User: What surface does this minibinder cover on its target, a Sphingobacterium protein containing a peptidase S24/S26A/S26B/S26C domain?

Target sequence: MAEHSEDNKSRIISNDLYFAEVQRMLDEGKEVRIRIKGGSMRPFIEDGDSVLLQAYRGEPLPLGSNILARHEGKYVFHRYVGRKNAQIVLAGDGNLVLRECINNSDIIAVASVHFPKNSALEINLNHSWARLRGLGWYHIRLLRRIMAKLKRLITA

Starting binder: MIFYDMDGNKLEPGGKYSEFYNLEDYEIKPSGDTVEIDGKTYDVYALKNKKTKIYEVVFALKDV

Co-folded model of the target and the binder:
Amino acid sequence: MAEHSEDNKSRIISNDLYFAEVQRMLDEGKEVRIRIKGGSMRPFIEDGDSVLLQAYRGEPLPLGSNILARHEGKYVFHRYVGRKNAQIVLAGDGNLVLRECINNSDIIAVASVHFPKNSALEINLNHSWARLRGLGWYHIRLLRRIMAKLKRLITA
Amino acid sequence: MIFYDMDGNKLEPGGKYSEFYNLEDYEIKPSGDTVEIDGKTYDVYALKNKKTKIYEVVFALKDV
Repeated sequence: MAEHSEDNKSRIISNDLYFAEVQRMLDEGKEVRIRIKGGSMRPFIEDGDSVLLQAYRGEPLPLGSNILARHEGKYVFHRYVGRKNAQIVLAGDGNLVLRECINNSDIIAVASVHFPKNSALEINLNHSWARLRGLGWYHIRLLRRIMAKLKRLITA
Repeated sequence: MIFYDMDGNKLEPGGKYSEFYNLEDYEIKPSGDTVEIDGKTYDVYALKNKKTKIYEVVFALKDV
């Protein structure tokens, strides 16, 4: 979801133009399927997978929800992992350190279904198990950092 | 008519993205917007899946 320099090389359509159209459709009450780019939601949602978005309308947001939001002028698709000073804290599942703080007004949409690219499966992202699995993964990030460091040492 | 996704992948029969394989399963709705990229103009379309009612955003080259 977050854009990197390599994402600019072969794109026909910029992220800003694409998501402006997606947001317009969501504002009209439409459900929109989008493709997820990058590894920020690994291991649960892989690069090239798709998700179904529904507009966020101010409803109570369960912890562990996957949300599309604006952060510092960019679109991000990350997990709601907690609150800090009335702000919503987001974290990409694959990110061991970085987190985003946003306001409720920055939330665009909530993802309801995950469509893995190599499967006919449709995974309900709002199911409590899906949310708890993601939250558990987030909360063991210290162990994940240690294992990632060890992996680099072994393969180096 | 040839549609592209946001990454410039052509949406065609037998392609990598099987959910777009049969465009007859979709209602093709122009959004009214156009975008210019690398000197080419694209029309923006919404594809509505006739069964699921789910929308996707796709792009088609406008006649030059």

Expert: It covers the target's loop around I12 and I13, a helix carrying L17, Y18, E21 and M25, and a strand running through E31, R33 and R35. All structures and binding effects here are computed, not measured.

User: Binder Y17 rests against target R35. Would Y17W be expected to raise or lower binding relative to the starting design?

Expert: Neither; it would likely leave binding about the same. Tryptophan makes no steady target contact, suggesting that the R35 contact contributes little in this design. The start remains the running best.

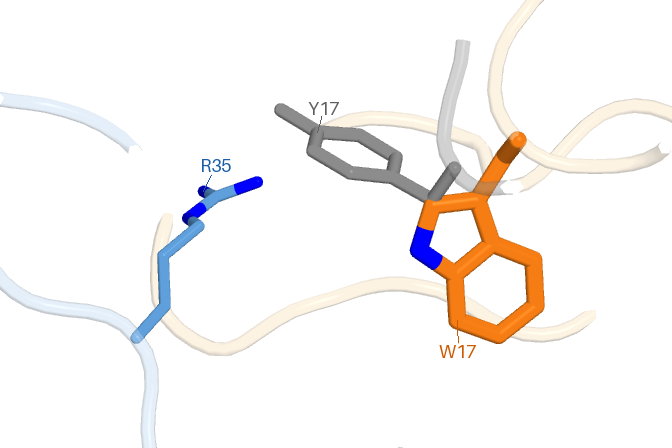
Y17W beside target R35, with the old side chain gray, the new one orange and target residues blue. These views use one predicted model apiece and draw its polar contacts as dashes; the text follows the consensus of the predictions, so the two can differ.

User: Binder M6, in a loop, lies against target Y18. Is the binder predicted to be worse after M6Q?

Expert: No, it is predicted to bind better, and becomes the running best. Glutamine keeps the Y18 contact, touches target I13, and hydrogen-bonds to target N15 and the I13 backbone. Its own backbone also bonds with that of I13. It probably helps by offering methionine's reach with a polar tip.

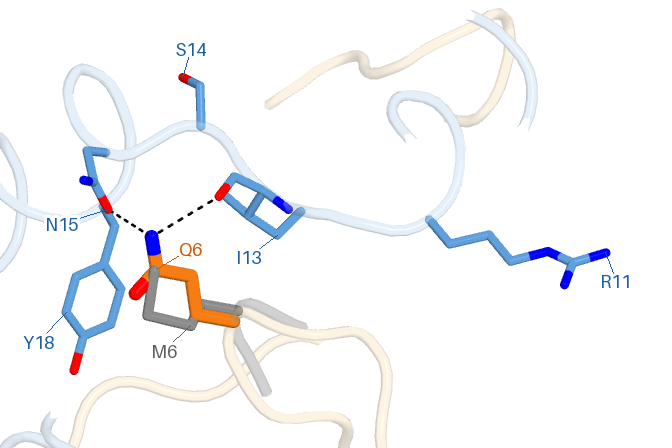
M6Q with target R11, I13, S14, N15 and Y18.

User: Binder G14 has no steady target contact. In the model, does G14N tighten or loosen the complex?

Expert: It loosens the modelled complex. Asparagine finds no steady partner either, while binder Q6 trades its packing against target I13 and bond to N15 for bonds to Y18 and the R35 backbone. Glycine may allow a loop shape that positions Q6.

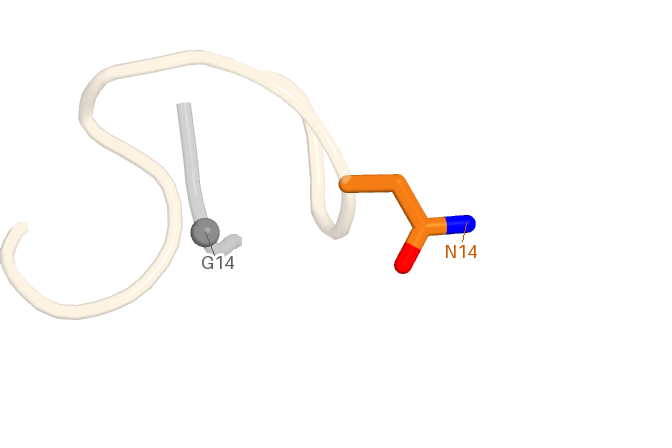
G14N, with the old binder laid onto the new pose and no target residue close enough to draw.

User: Binder S31 grazes target E21 and R24. Is S31R predicted to gain affinity?

Expert: No, predicted affinity is about unchanged, so serine stays. Arginine forms salt bridges with target E21 and E28 but approaches the like-charged K30. That repulsion and lost contacts elsewhere, including binder V57 with target M25, may cancel the benefit.

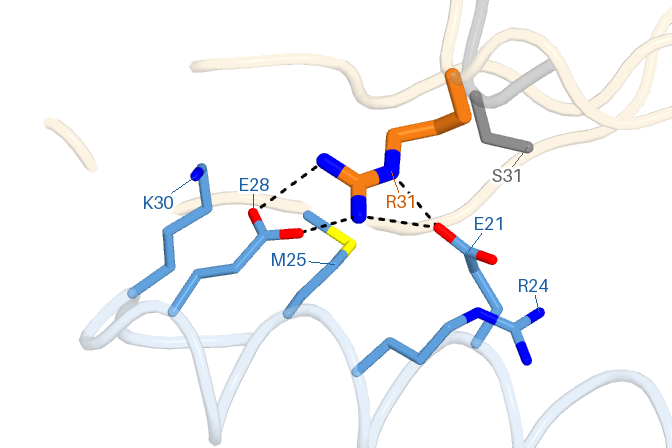
S31R with target E21, R24, M25, E28 and K30.

User: Binder V44 meets target E21, binder I54 meets R33 and L52, and binder F59 meets I13 and Y18. Is V44A/I54D/F59K a poorer predicted binder than the running best?

Expert: Yes, far poorer, and the model cannot place it with confidence. Shrinking one nonpolar strand residue and charging the others probably disrupts the packed interface, though their effects cannot be separated.

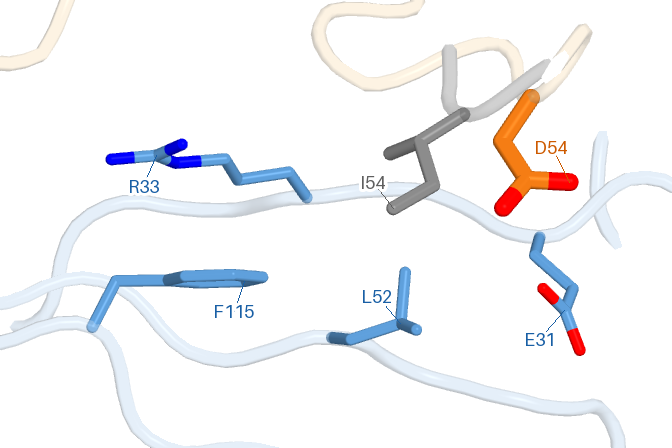
I54D, laid onto the earlier design's pose, with target E31, R33, L52 and F115.

User: Would F59V alone, replacing that binder ring against target I13 and Y18, be expected to raise or lower binding?

Expert: Lower it, most likely. Valine reaches I13 but not Y18, and binder A46 loses target M25. The larger ring seems necessary to span the target's loop and helix.

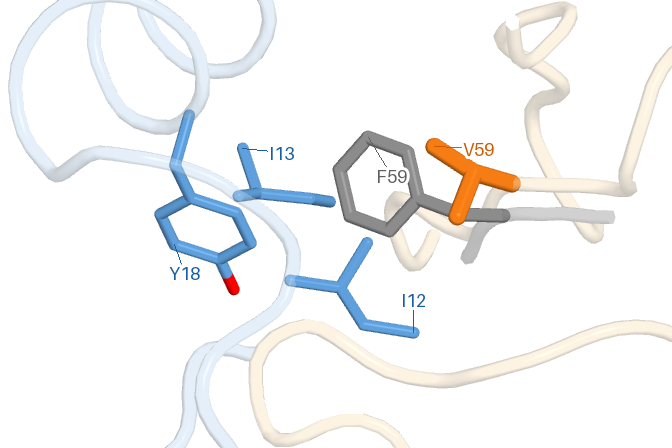
F59V with target I12, I13 and Y18.

User: Binder Q6 bonds to target I13 and N15 and nestles against I13 and Y18. Is the binder predicted to be worse after Q6N?

Expert: Yes, it is predicted to bind worse. Asparagine keeps only the Y18 contact, although binder E56 gains a salt bridge with target R33. The same amide on a side chain one carbon shorter apparently cannot reach its partners.

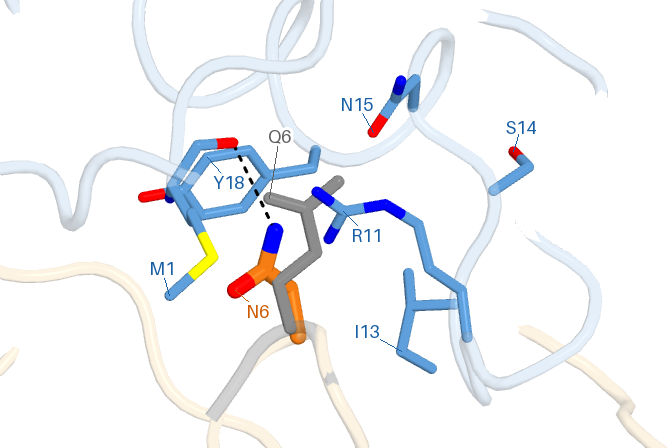
Q6N with target M1, R11, I13, S14, N15 and Y18.

User: In the running best, binder Y17 touches target R35 and G48 and makes a backbone hydrogen bond with R35. Binder E19 and D38 skim target N118 and R11, respectively. Does Y17V/E19I/D38A tighten or loosen the modelled complex?

Expert: It loosens it in the model. Isoleucine picks up target R33, but valine only grazes R35 and alanine has no steady contact. Losing the tyrosine's contacts may contribute, though no edit is isolated.

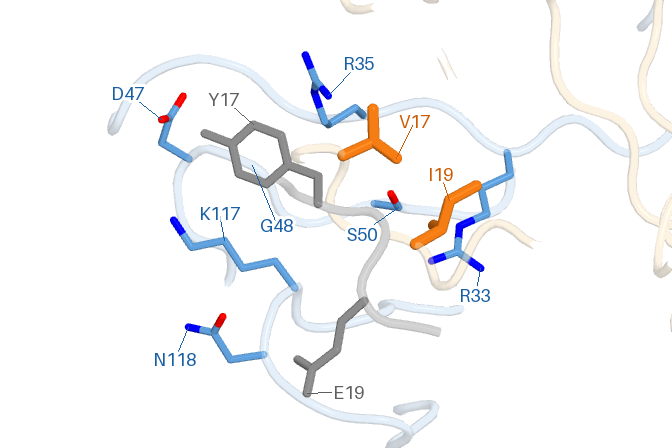
Y17V and E19I with target R33, R35, D47, G48, S50, K117 and N118.

User: Binder F20 lies against target N118 and S119. Binder D33 forms a salt bridge with target R24 beside the like-charged E21, and binder F59 spans I13 and Y18. Is F20K/D33E/F59V predicted to gain affinity?

Expert: No, it reduces predicted affinity. Lysine has no steady contact, glutamate loses R24 while staying near E21, and valine again misses Y18. F59V is unfavorable alone, so the other edits' effects remain uncertain.

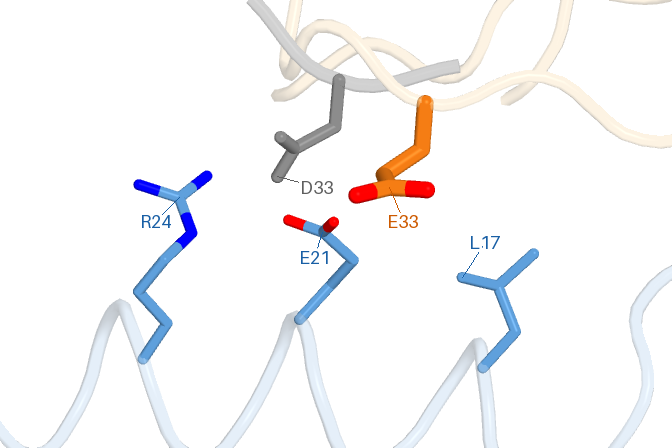
D33E with target L17, E21 and R24.

User: Binder D5 and D7 form salt bridges with target R35 and K37, respectively, while binder E56 brushes R33. Is D5N/D7T/E56D a poorer predicted binder?

Expert: Yes, a poorer one in the model. The new aspartate pairs with R33, but both loop salt bridges vanish and binder Q6 changes partners. Neutralizing a loop that faces positive charges plausibly costs more than the new pair returns.

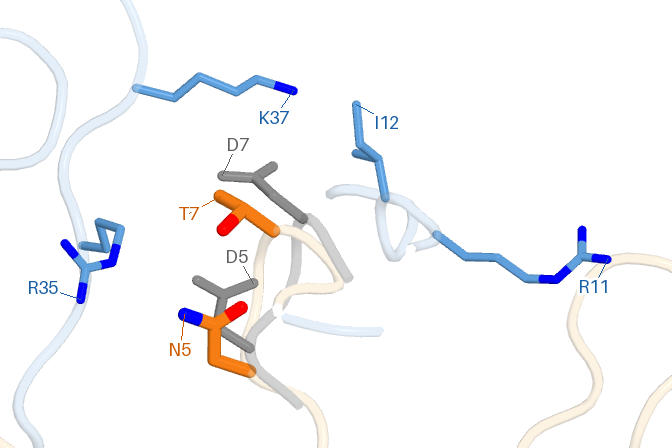
D7T and D5N with target R11, I12, R35 and K37.

User: Binder Y17 contacts target R35 and G48, binder F20 contacts N118 and S119, and binder I37 contacts I13. Would Y17F/F20I/I37K be expected to raise or lower binding?

Expert: Lower it, most likely. Phenylalanine only brushes R35, isoleucine only brushes target R33, and lysine lies against target I12 instead of I13. Looser contact at 17 and 20 could be responsible, but the edits come together.

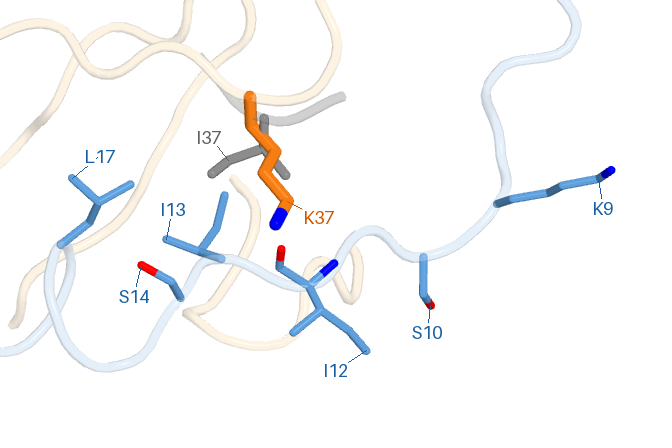
I37K with target K9, S10, I12, I13, S14 and L17.

User: Binder Y42 has no steady target contact in the running best. Is the binder predicted to be worse after Y42L?

Expert: Yes, it is predicted to bind worse. Leucine makes only glancing contact with target I13, and the contacts do not explain the drop.

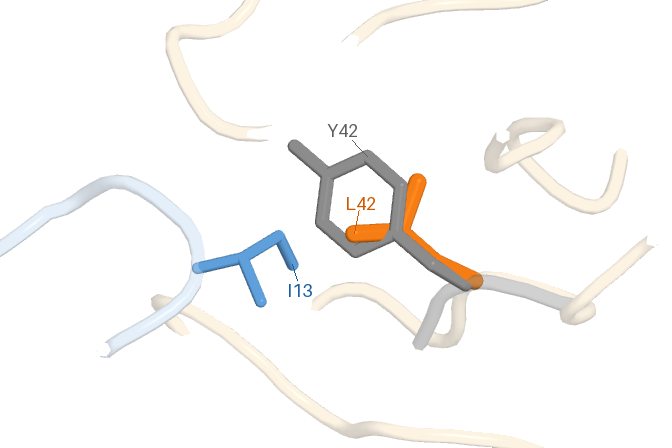
Y42L beside target I13.

User: Binder S31 grazes target E21 and R24, binder I37 touches I13, and binder V44 touches E21. Does S31T/I37S/V44L tighten or loosen the modelled complex?

Expert: It tightens the modelled complex and becomes the running best, retaining M6Q. Threonine settles against E21, serine hydrogen-bonds to the target's I12 backbone, and leucine reaches both target L17 and E21. Elsewhere, binder L11 meets target R35 and binder K16 pairs with target D47, while binder D5 loses its R35 salt bridge and Q6 its N15 bond. Fuller helix coverage and a backbone anchor may explain the gain, but no single edit can take credit.

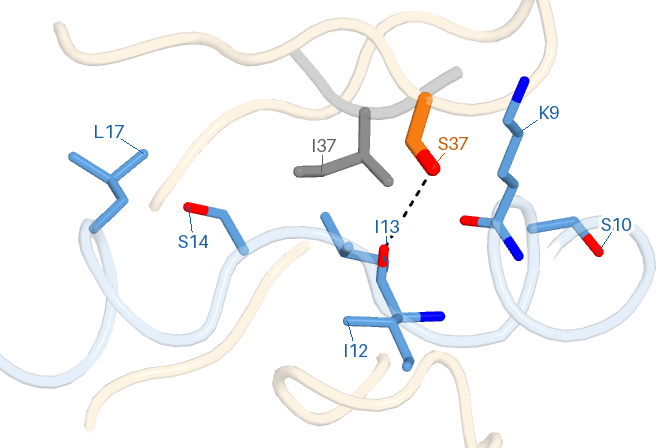
I37S with target K9, S10, I12, I13, S14 and L17.

User: Binder Y17 now touches target K37 and G48, hydrogen-bonds to D47, and keeps its backbone bond with R35. Is Y17L predicted to gain affinity?

Expert: No, it reduces predicted affinity. Leucine merely leans on R35, and the salt bridges from binder K16 and E56 disappear, though binder D5 regains R35. The tyrosine's ring and hydroxyl seem to matter here, whereas tryptophan is tolerated in the starting design, where Y17 has less to lose.

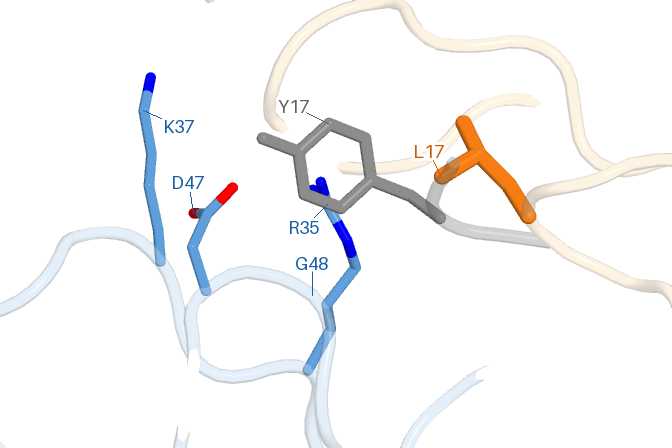
Y17L with target R35, K37, D47 and G48.

User: Binder S37 bonds to the target's I12 backbone. Binder E56 lies along target R33 and pairs with R35, and binder F59 covers I13 and Y18. Is S37A/E56I/F59I a poorer predicted binder?

Expert: Yes, poorer in the model, and the pose shifts. Alanine touches I12 without the hydrogen bond, I56 keeps R33 without the salt bridge, and I59 meets I12 and I13 but misses Y18. That last loss echoes F59V, though any of these edits could contribute.

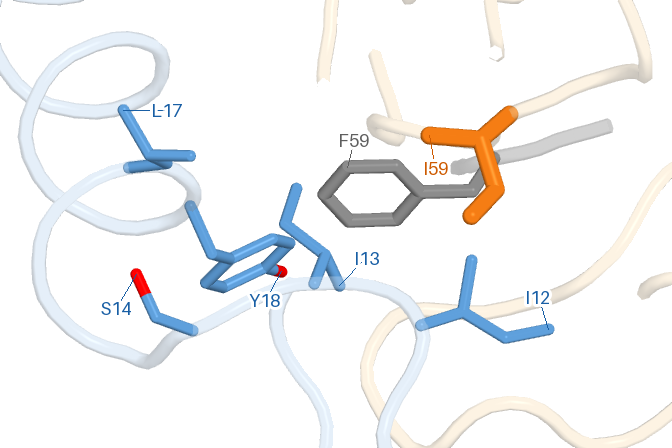
F59I with target I12, I13, S14, L17 and Y18.

User: Binder K16 pairs with target D47, binder I54 sits against R33 and L52, and binder V57 fits among Y18, E21 and M25. Would K16I/I54Q/V57W be expected to raise or lower binding?

Expert: Lower it sharply, most likely, with no reliable arrangement of the complex emerging. Tryptophan may crowd the target helix, while the other edits remove a charge and make a nonpolar contact polar. Their shares are unknown.

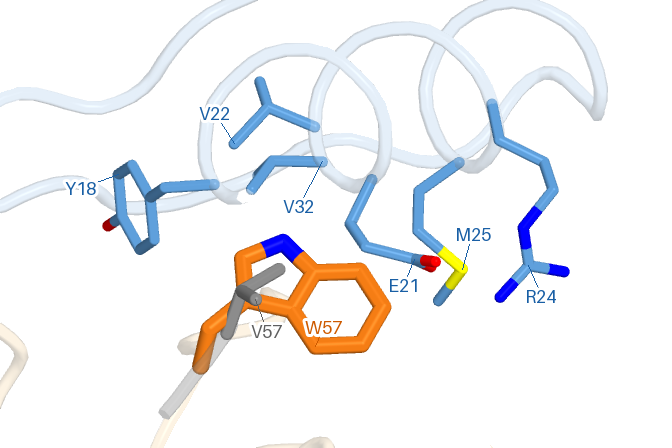
V57W with target Y18, E21, V22, R24, M25 and V32.

User: Binder G8 skims target R11, I12 and I13, binder K16 pairs with D47, and binder Y42 now touches I13. Is the binder predicted to be worse after G8E/K16L/Y42M?

Expert: Yes, it is predicted to bind worse. Glutamate just grazes target S10, leucine rests on target R35 instead of pairing with D47, and methionine has no steady contact. The lost salt bridge and ring are both plausible causes.

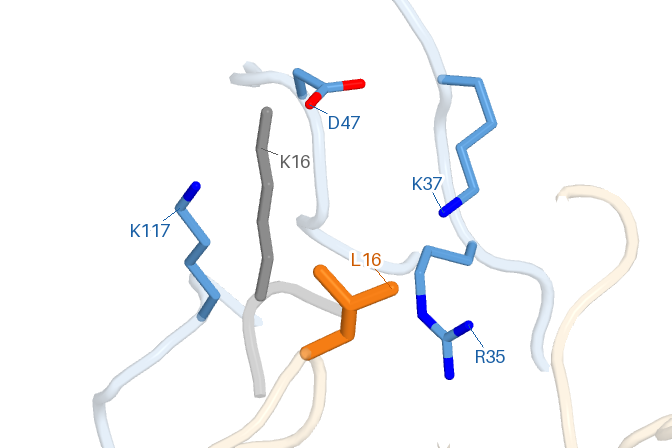
K16L with target R35, K37, D47 and K117.

User: Binder T34 brushes target L17, binder Y42 touches I13, and binder E56 engages R33 and R35. Does T34Q/Y42N/E56A tighten or loosen the modelled complex?

Expert: It loosens it greatly in the model. Glutamine has no steady contact, asparagine only skims target R11, and alanine only skims target V32 and R33. Binder K16 also loses target D47. These combined losses probably outweigh new contacts from binder Y4 and D5.

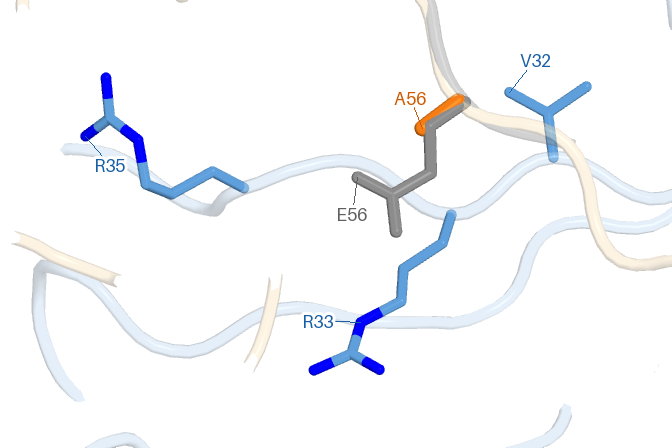
E56A with target V32, R33 and R35.

User: Which design is best overall, and what does this target want from a binder?

Expert: The best carries M6Q/S31T/I37S/V44L. It is predicted to bind far better than the start, with a confidently modelled interface.

Final binder: MIFYDQDGNKLEPGGKYSEFYNLEDYEIKPTGDTVESDGKTYDLYALKNKKTKIYEVVFALKDV

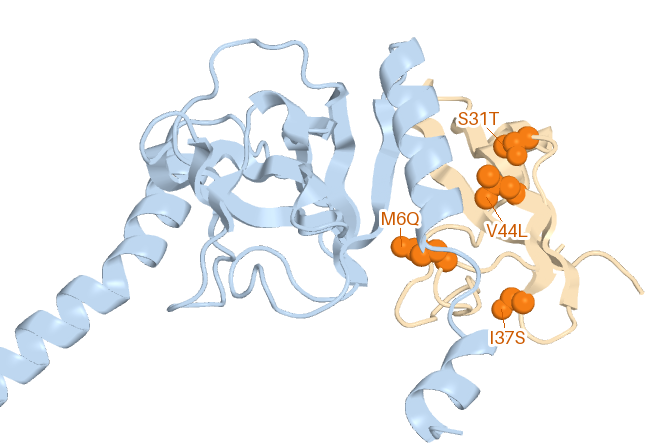
The whole final complex, with the target pale blue, the binder pale orange and side chains that differ from the start as orange spheres.

The predictions favor a nonpolar center along the binder's strands: I54 against target R33 and L52, a compact V57 against Y18, E21 and M25, and an aromatic F59 spanning I13 and Y18. Binder Y55, never varied, pairs its backbone with target E31 and R33.

Around that center, they favor glutamine at binder position 6, reaching the target's loop near I13, and tyrosines at 17 and 42. Binder T31, S37 and L44 are favored as a set, with the serine bonding to the target's I12 backbone and the others covering the helix. Complementary charges line the rim: binder D5 and D7 with target K37, binder K16 with target D47, and binder E56 with target R35, though these binder residues are only tested in combinations.

The predictions argue against shortening binder Q6, shrinking F59, putting leucine at 17 or 42, or replacing G14 with asparagine. Combinations that bring charge, polarity or excess bulk into the nonpolar center fare especially badly, and extra salt bridges alone do not guarantee better predicted binding.